# Fitting a nanobody to an archaeal HPt domain

This site on an archaeal HPt domain-containing protein mixes oily methionines and aromatic rings with charged groups, polar side chains and backbone left exposed by glycines. A binder has to cover the oily parts while compensating any polar groups it takes out of water.

The target sequence is: MDGFDAEEWAEMQEMYINHTTKELAKIQEDIDNIIIDSLRTFGHNIKGSGGMYGFEEVTNLGTKIEASAKANDRNKIKLLLEELSDFLKTKI

The starting binder, a nanobody (VHH), is: EVQLVESGGGLVQAGGSLRLSCAASGFTVSSVIMYWYRQAPGKEREWVAAIAMFDITKYADSVKGRFTISRDNSKNTVYLQMNSLKPEDTAVYYCNVYLAGSSGGPRSYWGQGTQVTVSS

Here is the predicted structure of the unmutated complex.
């Protein structure tokens, strides 16, 4: 990406992983009470941002979370959030 | 639908200032990296500035100290404040975002551009 050297890129990728991990933890802590539209918004945002920071799997999971939220399928979202958590742990 | 609309360009004398705006829809500007590029007649499009998460900003050497990129998350809008303008800053200015995912695969999105003309 223009304007950033390899060291700066690596630092931004680390910040992205840490930020996304924190957001996910808050969601999982409140998963039974959080409204579905908040889950749709989370899925939408990581779909747009994941690949930007070099994490295509985050984009793939975001797409599935957004679609499952539109379908009101909280159980599928819970499984997808666990998959996302597992992925993020491999990048810490 | 992803859309980027630039505005704020115009004619200004050397030493003057302009503020460009890029109104975004279809995604949230705070969660991605947003860019400004410019293209002078007969030249390749060149990178000008970037703003990433946590307001990390970067600038091309030719504009550093004169231009400031910023965003207003409540308006989903990115700005380019241009001070101490020079004739060589004359160009069409574009905002840009790269969004991955969705059924079409990763894509780069560009606005239509806004003309900045700096007279001596």
């Amino acid at each position: 990406m223009d304007g950033f050297d390899a060291e700066e890129w690596a630092e931004m990728q680390e910040m992205y992983i840490n930020h996304t991990t924190k957001e996910l933890a808050k969601i999982q802590e409140d998963i039974d009470n959080i409204i579905i539209d908040s889950l749709r918004t989370f899925g939408h945002n990581i779909k747009g941002s994941g690949g930007m920071y070099g994490f295509e799997e985050v984009t793939n999971l975001g797409t599935k979370i957004e679609a499952s939220a539109k379908a009101n399928d909280r159980n599928k979202i819970k499984l997808l959030l666990e998959e996302l958590s597992d992925f993020l742990k491999t990048k810490i | 639908e992803v859309q980027l609309v630039e505005s704020g360009g115009g004619l200004v004398q050397a030493g003057g200032s302009l503020r460009l705006s890029c109104a975004a829809s279809g995604f949230t500007v705070s969660s991605v990296i947003m860019y400004w590029y410019r293209q002078a007649p007969g030249k390749e499009r060149e990178w000008v500035a970037a703003i990433a998460m946590f307001d990390i900003t970067k600038y091309a050497d030719s504009v550093k100290g004169r231009f400031t990129i910023s965003r207003d998350n409540s308006k989903n809008t990115v700005y380019l404040q241009m001070n101490s303008l020079k004739p060589e800053d004359t160009a069409v200015y574009y905002c840009n975002v790269y969004l991955a995912g969705s059924s079409g695969g990763p894509r780069s999105y560009w606005g239509q551009g806004t003309q900045v003309t700096v007279s001596s």

All structures and binding outcomes here are computational estimates, and none has been measured. Numbering runs sequentially along each chain, not by an antibody scheme. Each candidate is built from the running best, initially the starting nanobody, and compared with it.

## CDR1 and CDR3 around the target's M52

The first candidate combines I33->S and Y35->L in CDR1. The binder's I33 rests against the target's W9, M52 and Y53, and its Y35 against target M1. The modelled interaction gets weaker, and no reliable pose emerges. Serine probably suits this oily patch poorly, although either swap could be responsible.

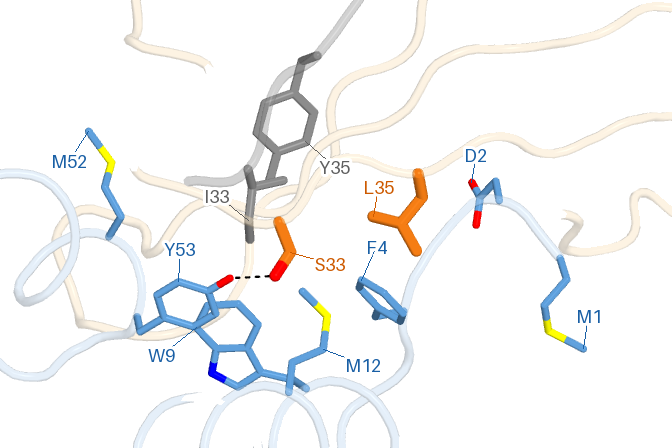
I33->S and Y35->L are shown with old side chains in gray, new ones in orange, and target residues, including M1, W9, M52 and Y53, in blue. The close-ups each come from a single predicted structure, whose polar contacts are dashed; a bond that most other predictions lack is treated as absent in the text.

In CDR3, P106->K replaces a proline that only grazes target E56. Predicted binding is about unchanged, and the swap is dropped. The lysine brushes target G51 and M52, while binder T28 loses its hydrogen bond to target N45 and binder V32 leaves target S49. The added charge apparently finds no useful partner.

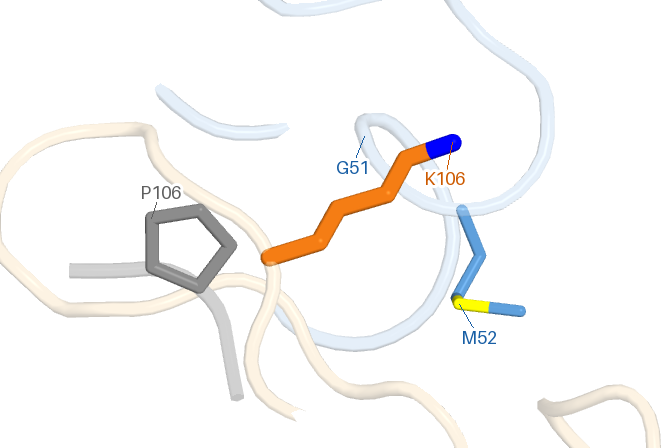
P106->K is shown near target G51 and M52, with the old binder laid onto the new pose.

Next, I33->V shortens the side chain facing target W9, M52 and Y53, while Y98->L replaces a CDR3 ring lying on target M52. The modelled interaction holds roughly level, and neither swap is kept. Valine retains only target M52, leucine meets target M1, and binder K58 loses its packing against target E8. Smaller hydrophobic residues seem tolerable here, at least as a pair.

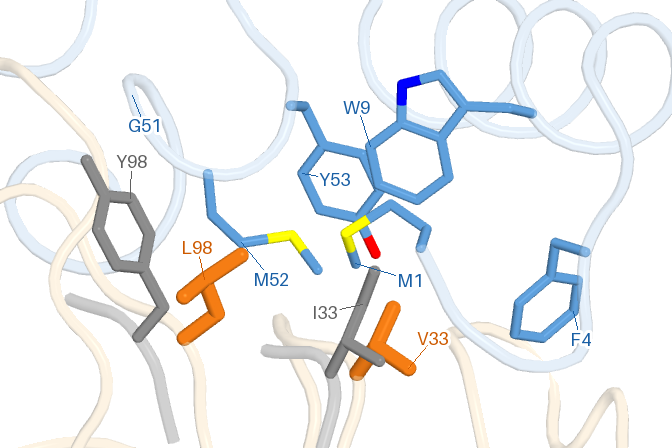
I33->V and Y98->L appear with target M1, W9, M52 and Y53.

I33->G, on its own, removes the side chain that meets target W9, M52 and Y53. The computed interaction weakens. No dependable pose is available, but lost hydrophobic contact and a floppier backbone are plausible causes.

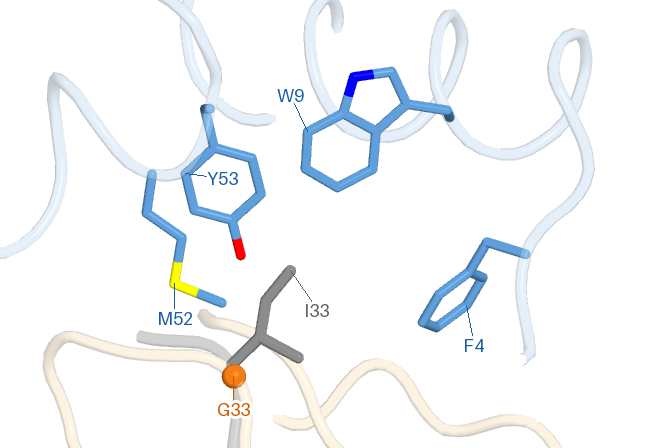
I33->G is drawn beside target F4, W9, M52 and Y53.

## CDR2 and its neighbours along the target's N-terminal region

I56->D puts an acid in CDR2, where isoleucine leans on target M15. This weakens the modelled interaction and leaves the pose uncertain. A carboxylate is costly to pull out of water, and methionine probably offers little in return.

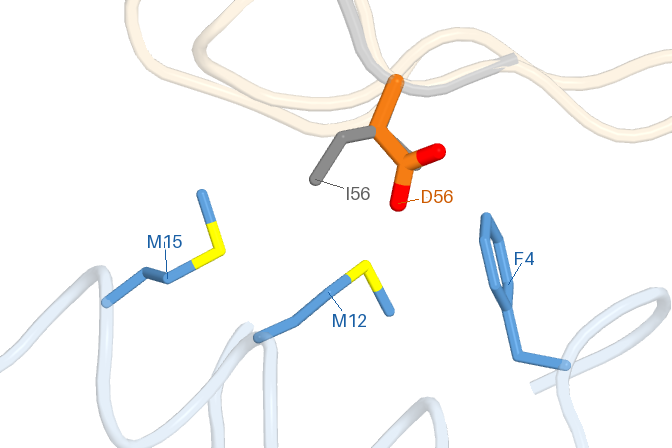
I56->D is laid onto the earlier pose near target F4, M12 and M15.

Y35->M exchanges the CDR1 ring that touches target M1 for a flexible chain. Predicted binding is weaker, with no trustworthy placement of the binder. Since methionine is also hydrophobic, the loss suggests that tyrosine's shape or hydroxyl matters.

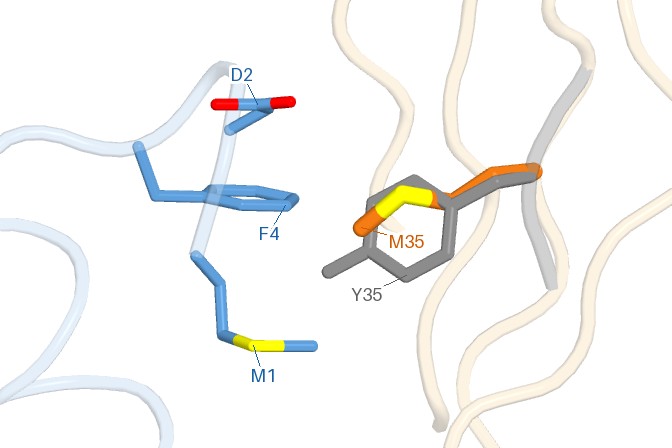
Y35->M is overlaid on the earlier pose beside target M1, D2 and F4.

K58->Y replaces a CDR2 lysine that lies along target G3, F4 and E8 and forms a salt bridge with that glutamate. The modelled interaction becomes weaker. The new contacts cannot be assigned, but tyrosine has no positive charge, so losing the salt bridge is a likely cost.

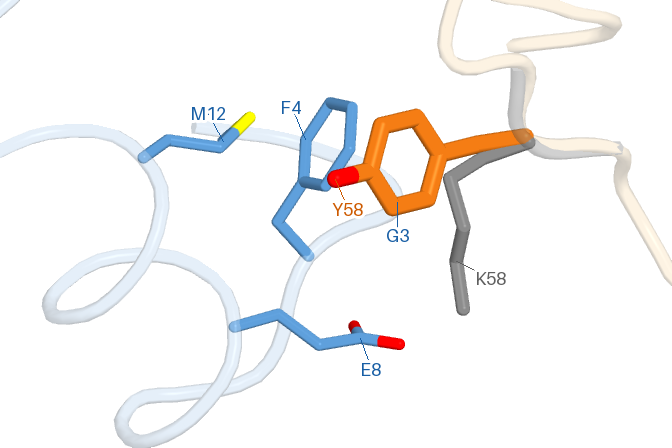
K58->Y is placed on the earlier pose with target G3, F4, E8 and M12.

Another candidate pairs I33->F, facing target W9, M52 and Y53, with K58->L, at the salt bridge to target E8. The result is a weaker computed interaction and no settled pose. The ring may crowd its patch and leucine cannot pair with an acid, but their effects are not separable.

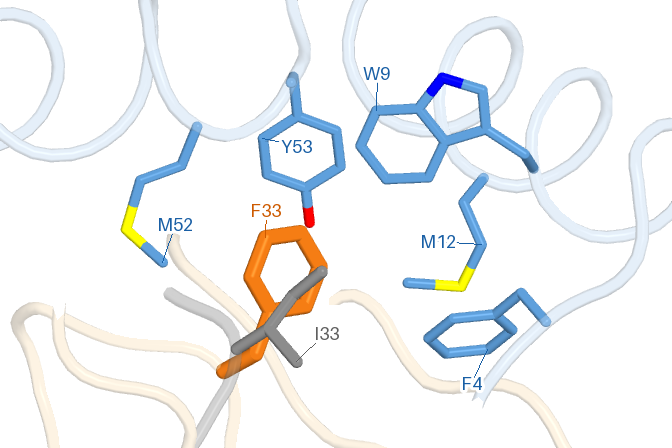
I33->F is shown among target F4, W9, M12, M52 and Y53.

Y35->I and F54->M remove two binder rings, the first touching target M1 and the second, in CDR2, target M15 and H19. Together they weaken the modelled interaction, and the geometry is unresolved. This fits a preference for tyrosine at binder position 35, but says little about position 54 alone.

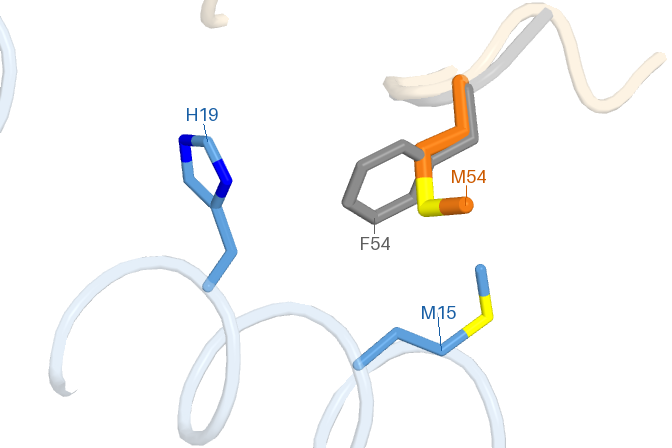
F54->M is laid onto the earlier pose next to target M15 and H19.

## The loops across the target's helices

V32->F enlarges a CDR1 residue resting on target S49, while M53->T shortens a CDR2 residue reaching target Y16, H19 and Y53. The predicted interaction gets weaker. Without a reliable pose, crowding by the ring and lost reach with threonine both remain possible.

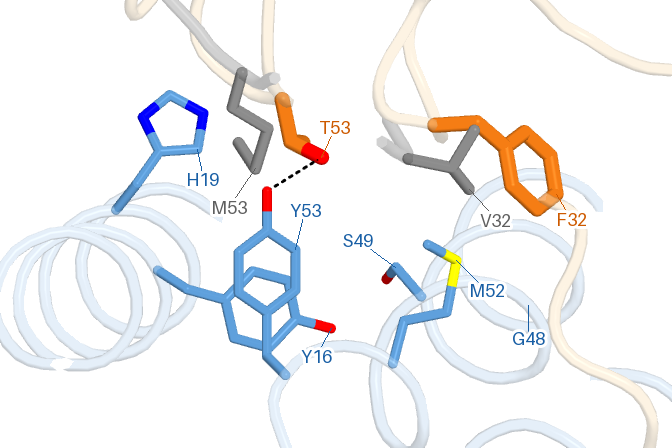
V32->F and M53->T appear with target Y16, H19, S49 and Y53.

V32->W and A100->D replace small side chains that sit against target S49 and G51, respectively. Modelled binding weakens, and the binder cannot be placed with confidence. Small target residues allow a close approach, which may leave little room for a large ring or a hydrated acid.

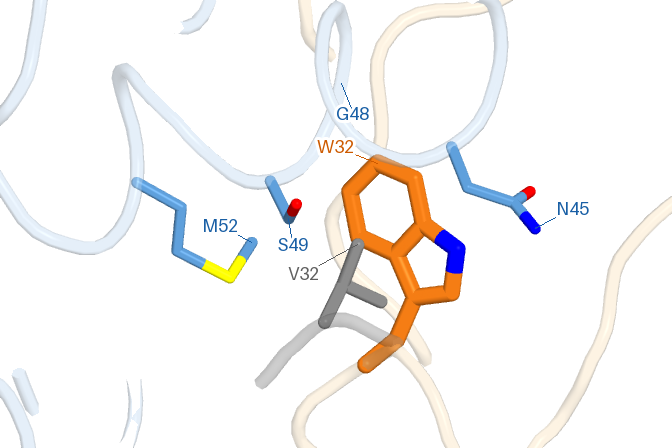
V32->W is drawn near target N45, G48, S49 and M52.

G26->K alters a CDR1 glycine whose backbone hydrogen-bonds to target H44, and comes with I33->S beside target W9, M52 and Y53. The computed interaction comes out weaker, with no clear pose. Losing the isoleucine could explain that by itself, so the lysine's effect is unknown.

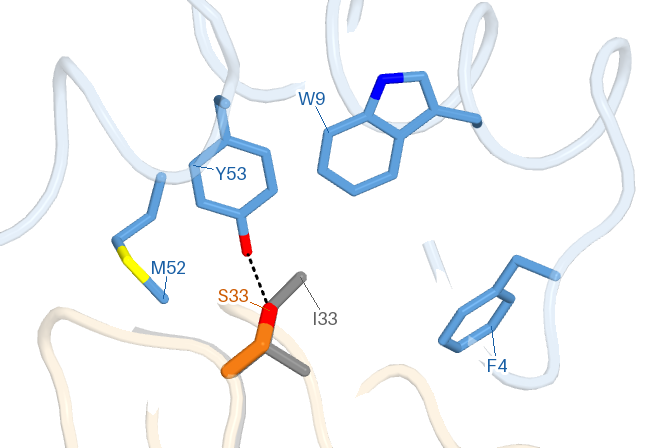
I33->S is shown against target F4, W9, M52 and Y53.

Within CDR2, A52->Y replaces an alanine in faint contact with target M12 and Y53, and I56->L rebranches the side chain on target M15. The modelled interaction loses strength, and the starting nanobody remains the running best. The pose is uncertain, though tyrosine may be too bulky or leucine the less suitable shape.

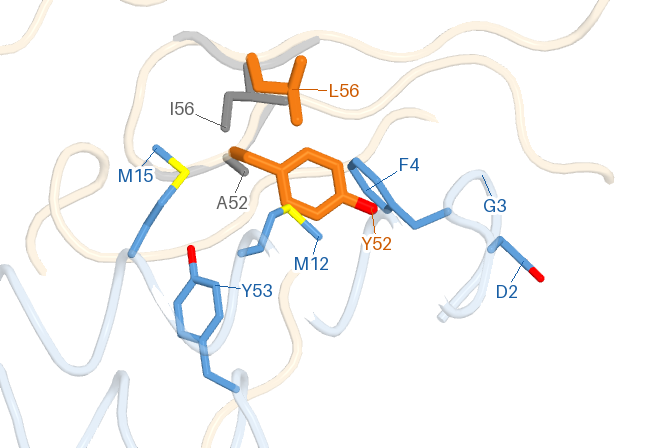
A52->Y and I56->L are overlaid on the earlier pose near target M12, M15 and Y53.

## CDR1 beside the target's H44 and N45

G26->D adds a side chain where the binder's backbone bonds to target H44, and S31->T adds a methyl group to a serine that skims target N45, S49 and Y53. The modelled interaction gets much stronger, and this candidate becomes the running best.

Binder D26 keeps the backbone bond and adds a side-chain hydrogen bond to target H44, while binder T31 bonds through its backbone to target Y53. Elsewhere, binder I33 trades target Y53 for F4, and binder A100 gains target G48. The binder's M53 and F54 lose target Y53 and H19, respectively. Aspartate is a natural partner for histidine, and branched threonine may steady the loop, but the credit belongs to the pair.

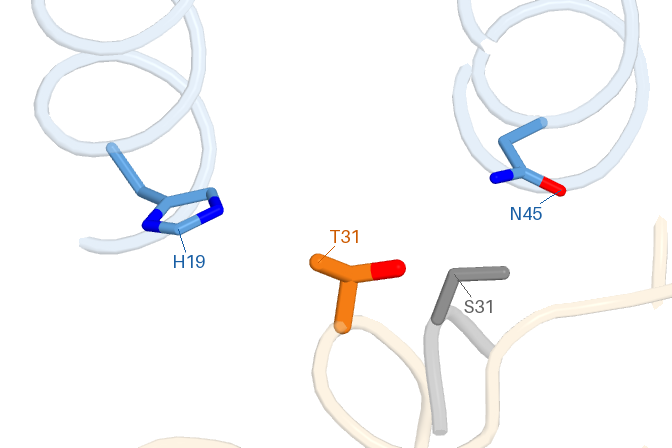
S31->T is shown with target H19 and N45.

F27->Q places an amide where a CDR1 ring makes only glancing contact with target N45. Predicted binding strengthens, and the swap is carried forward. The glutamine hydrogen-bonds to the backbone of target N45, and binder K58 settles against target G3. A polar side chain probably makes better use of this backbone than phenylalanine can.

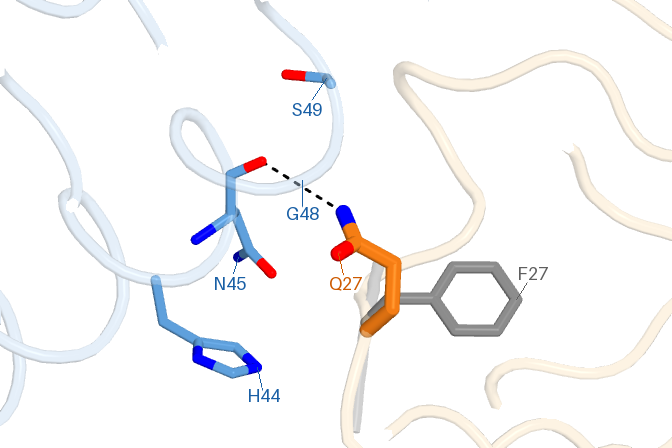
F27->Q appears beside target H44, N45, G48 and S49.

## CDR3 over the target's G48, G51 and T59

G101->S changes a glycine with no persistent target contact, and P106->L a proline that now lightly touches target G51 and M52. The modelled interaction grows stronger, so both swaps join the running best.

Binder L106 nestles against target M52, while S101 only brushes target T59. Binder S102 gains contact with target T63, and A100 loses its packing against target G48. Leucine plausibly suits the methionine better than proline or the earlier lysine, though serine may also help by reshaping the loop.

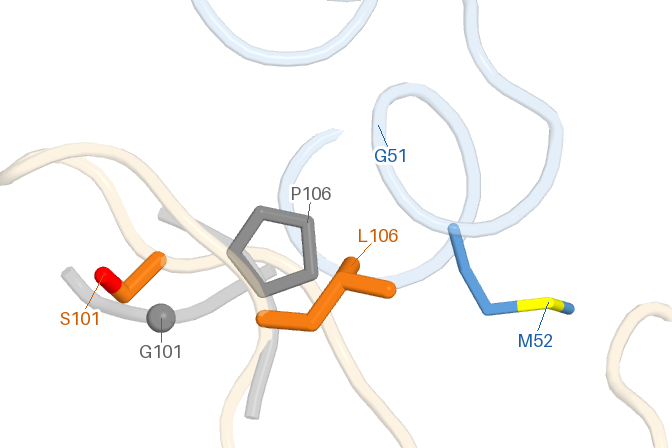
P106->L and G101->S are drawn with target G51 and M52.

A100->E replaces an alanine that fits against target G51 and T59 and shares a backbone-to-backbone hydrogen bond with target G48. The computed interaction is weaker, so alanine stays.

Glutamate keeps that bond and touches target G48 and T59, but leaves G51. Binder A52, Y98 and L106 gain target F4, M52 and G51, respectively, while binder V32 and S102 lose target S49 and T63. The cost of partly burying a charge may outweigh the new contacts.

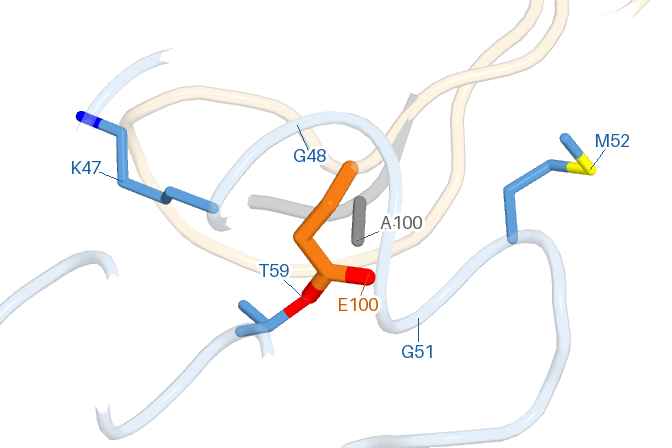
A100->E is shown among target K47, G48, G51, M52 and T59.

A100->D puts a shorter acid in place of the same alanine, against target G48, G51 and T59. The modelled interaction weakens, and the swap is discarded. Aspartate retains the backbone bond and the same packing partners, so the contacts do not explain the loss. An uncompensated charge would fit both acids.

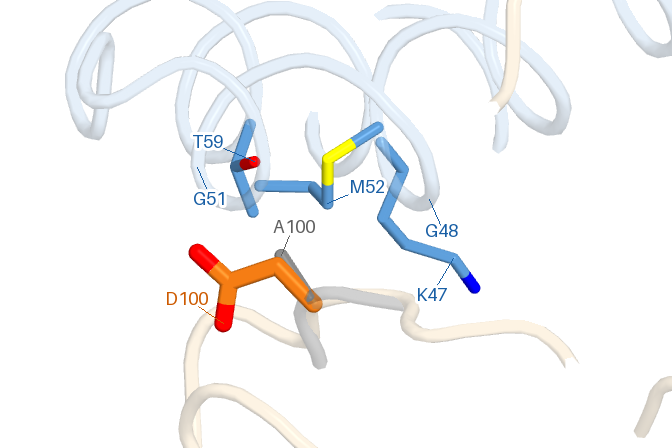
A100->D appears with target K47, G48, G51, M52 and T59.

## The whole interface

The best design overall carries G26->D, F27->Q, S31->T, G101->S and P106->L. Its modelled interaction is far stronger than that of the starting nanobody, and its interface is predicted with confidence.

Its sequence is: EVQLVESGGGLVQAGGSLRLSCAASDQTVSTVIMYWYRQAPGKEREWVAAIAMFDITKYADSVKGRFTISRDNSKNTVYLQMNSLKPEDTAVYYCNVYLASSSGGLRSYWGQGTQVTVSS

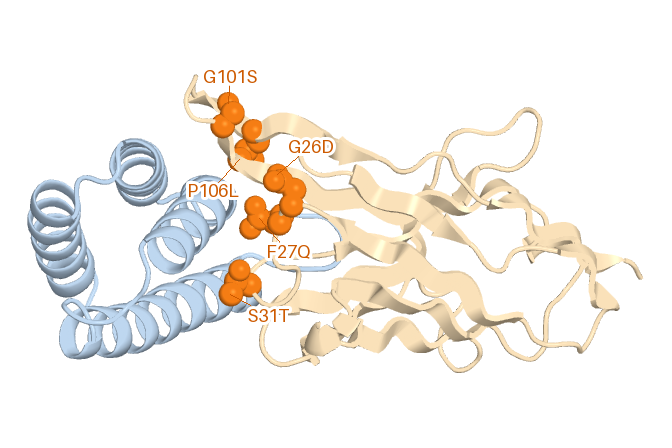
The final complex shows the target in pale blue and the binder in pale orange, with side chains that differ from the start as orange spheres.

The predictions favor hydrogen-bonding partners at the start of CDR1. The binder's D26 pairs with target H44, its Q27 and T28 with target N45, and the backbone of its T31 with target Y53.

Across the oily surface, they favor hydrophobic side chains of matching size. Binder position 33 suits a branched aliphatic residue, with isoleucine meeting target F4, W9 and M12 in the final model. Binder M53 covers target Y16 and H19, and binder F54 and I56 share target M15. Near the target's N-terminus, the favored design keeps binder Y35 and framework residues Y37 and W47 around target D2, and a positive K58 opposite target E8. In CDR3, it has a small, neutral A100 against target G48, G51 and T59, and a hydrophobic L106 on target M52.

The predictions argue most directly against acids at binder positions 56 and 100, glycine at 33, and giving up Y35 or K58. Large rings at 32, 33 and 52 also look unfavorable, although that evidence comes only from paired swaps.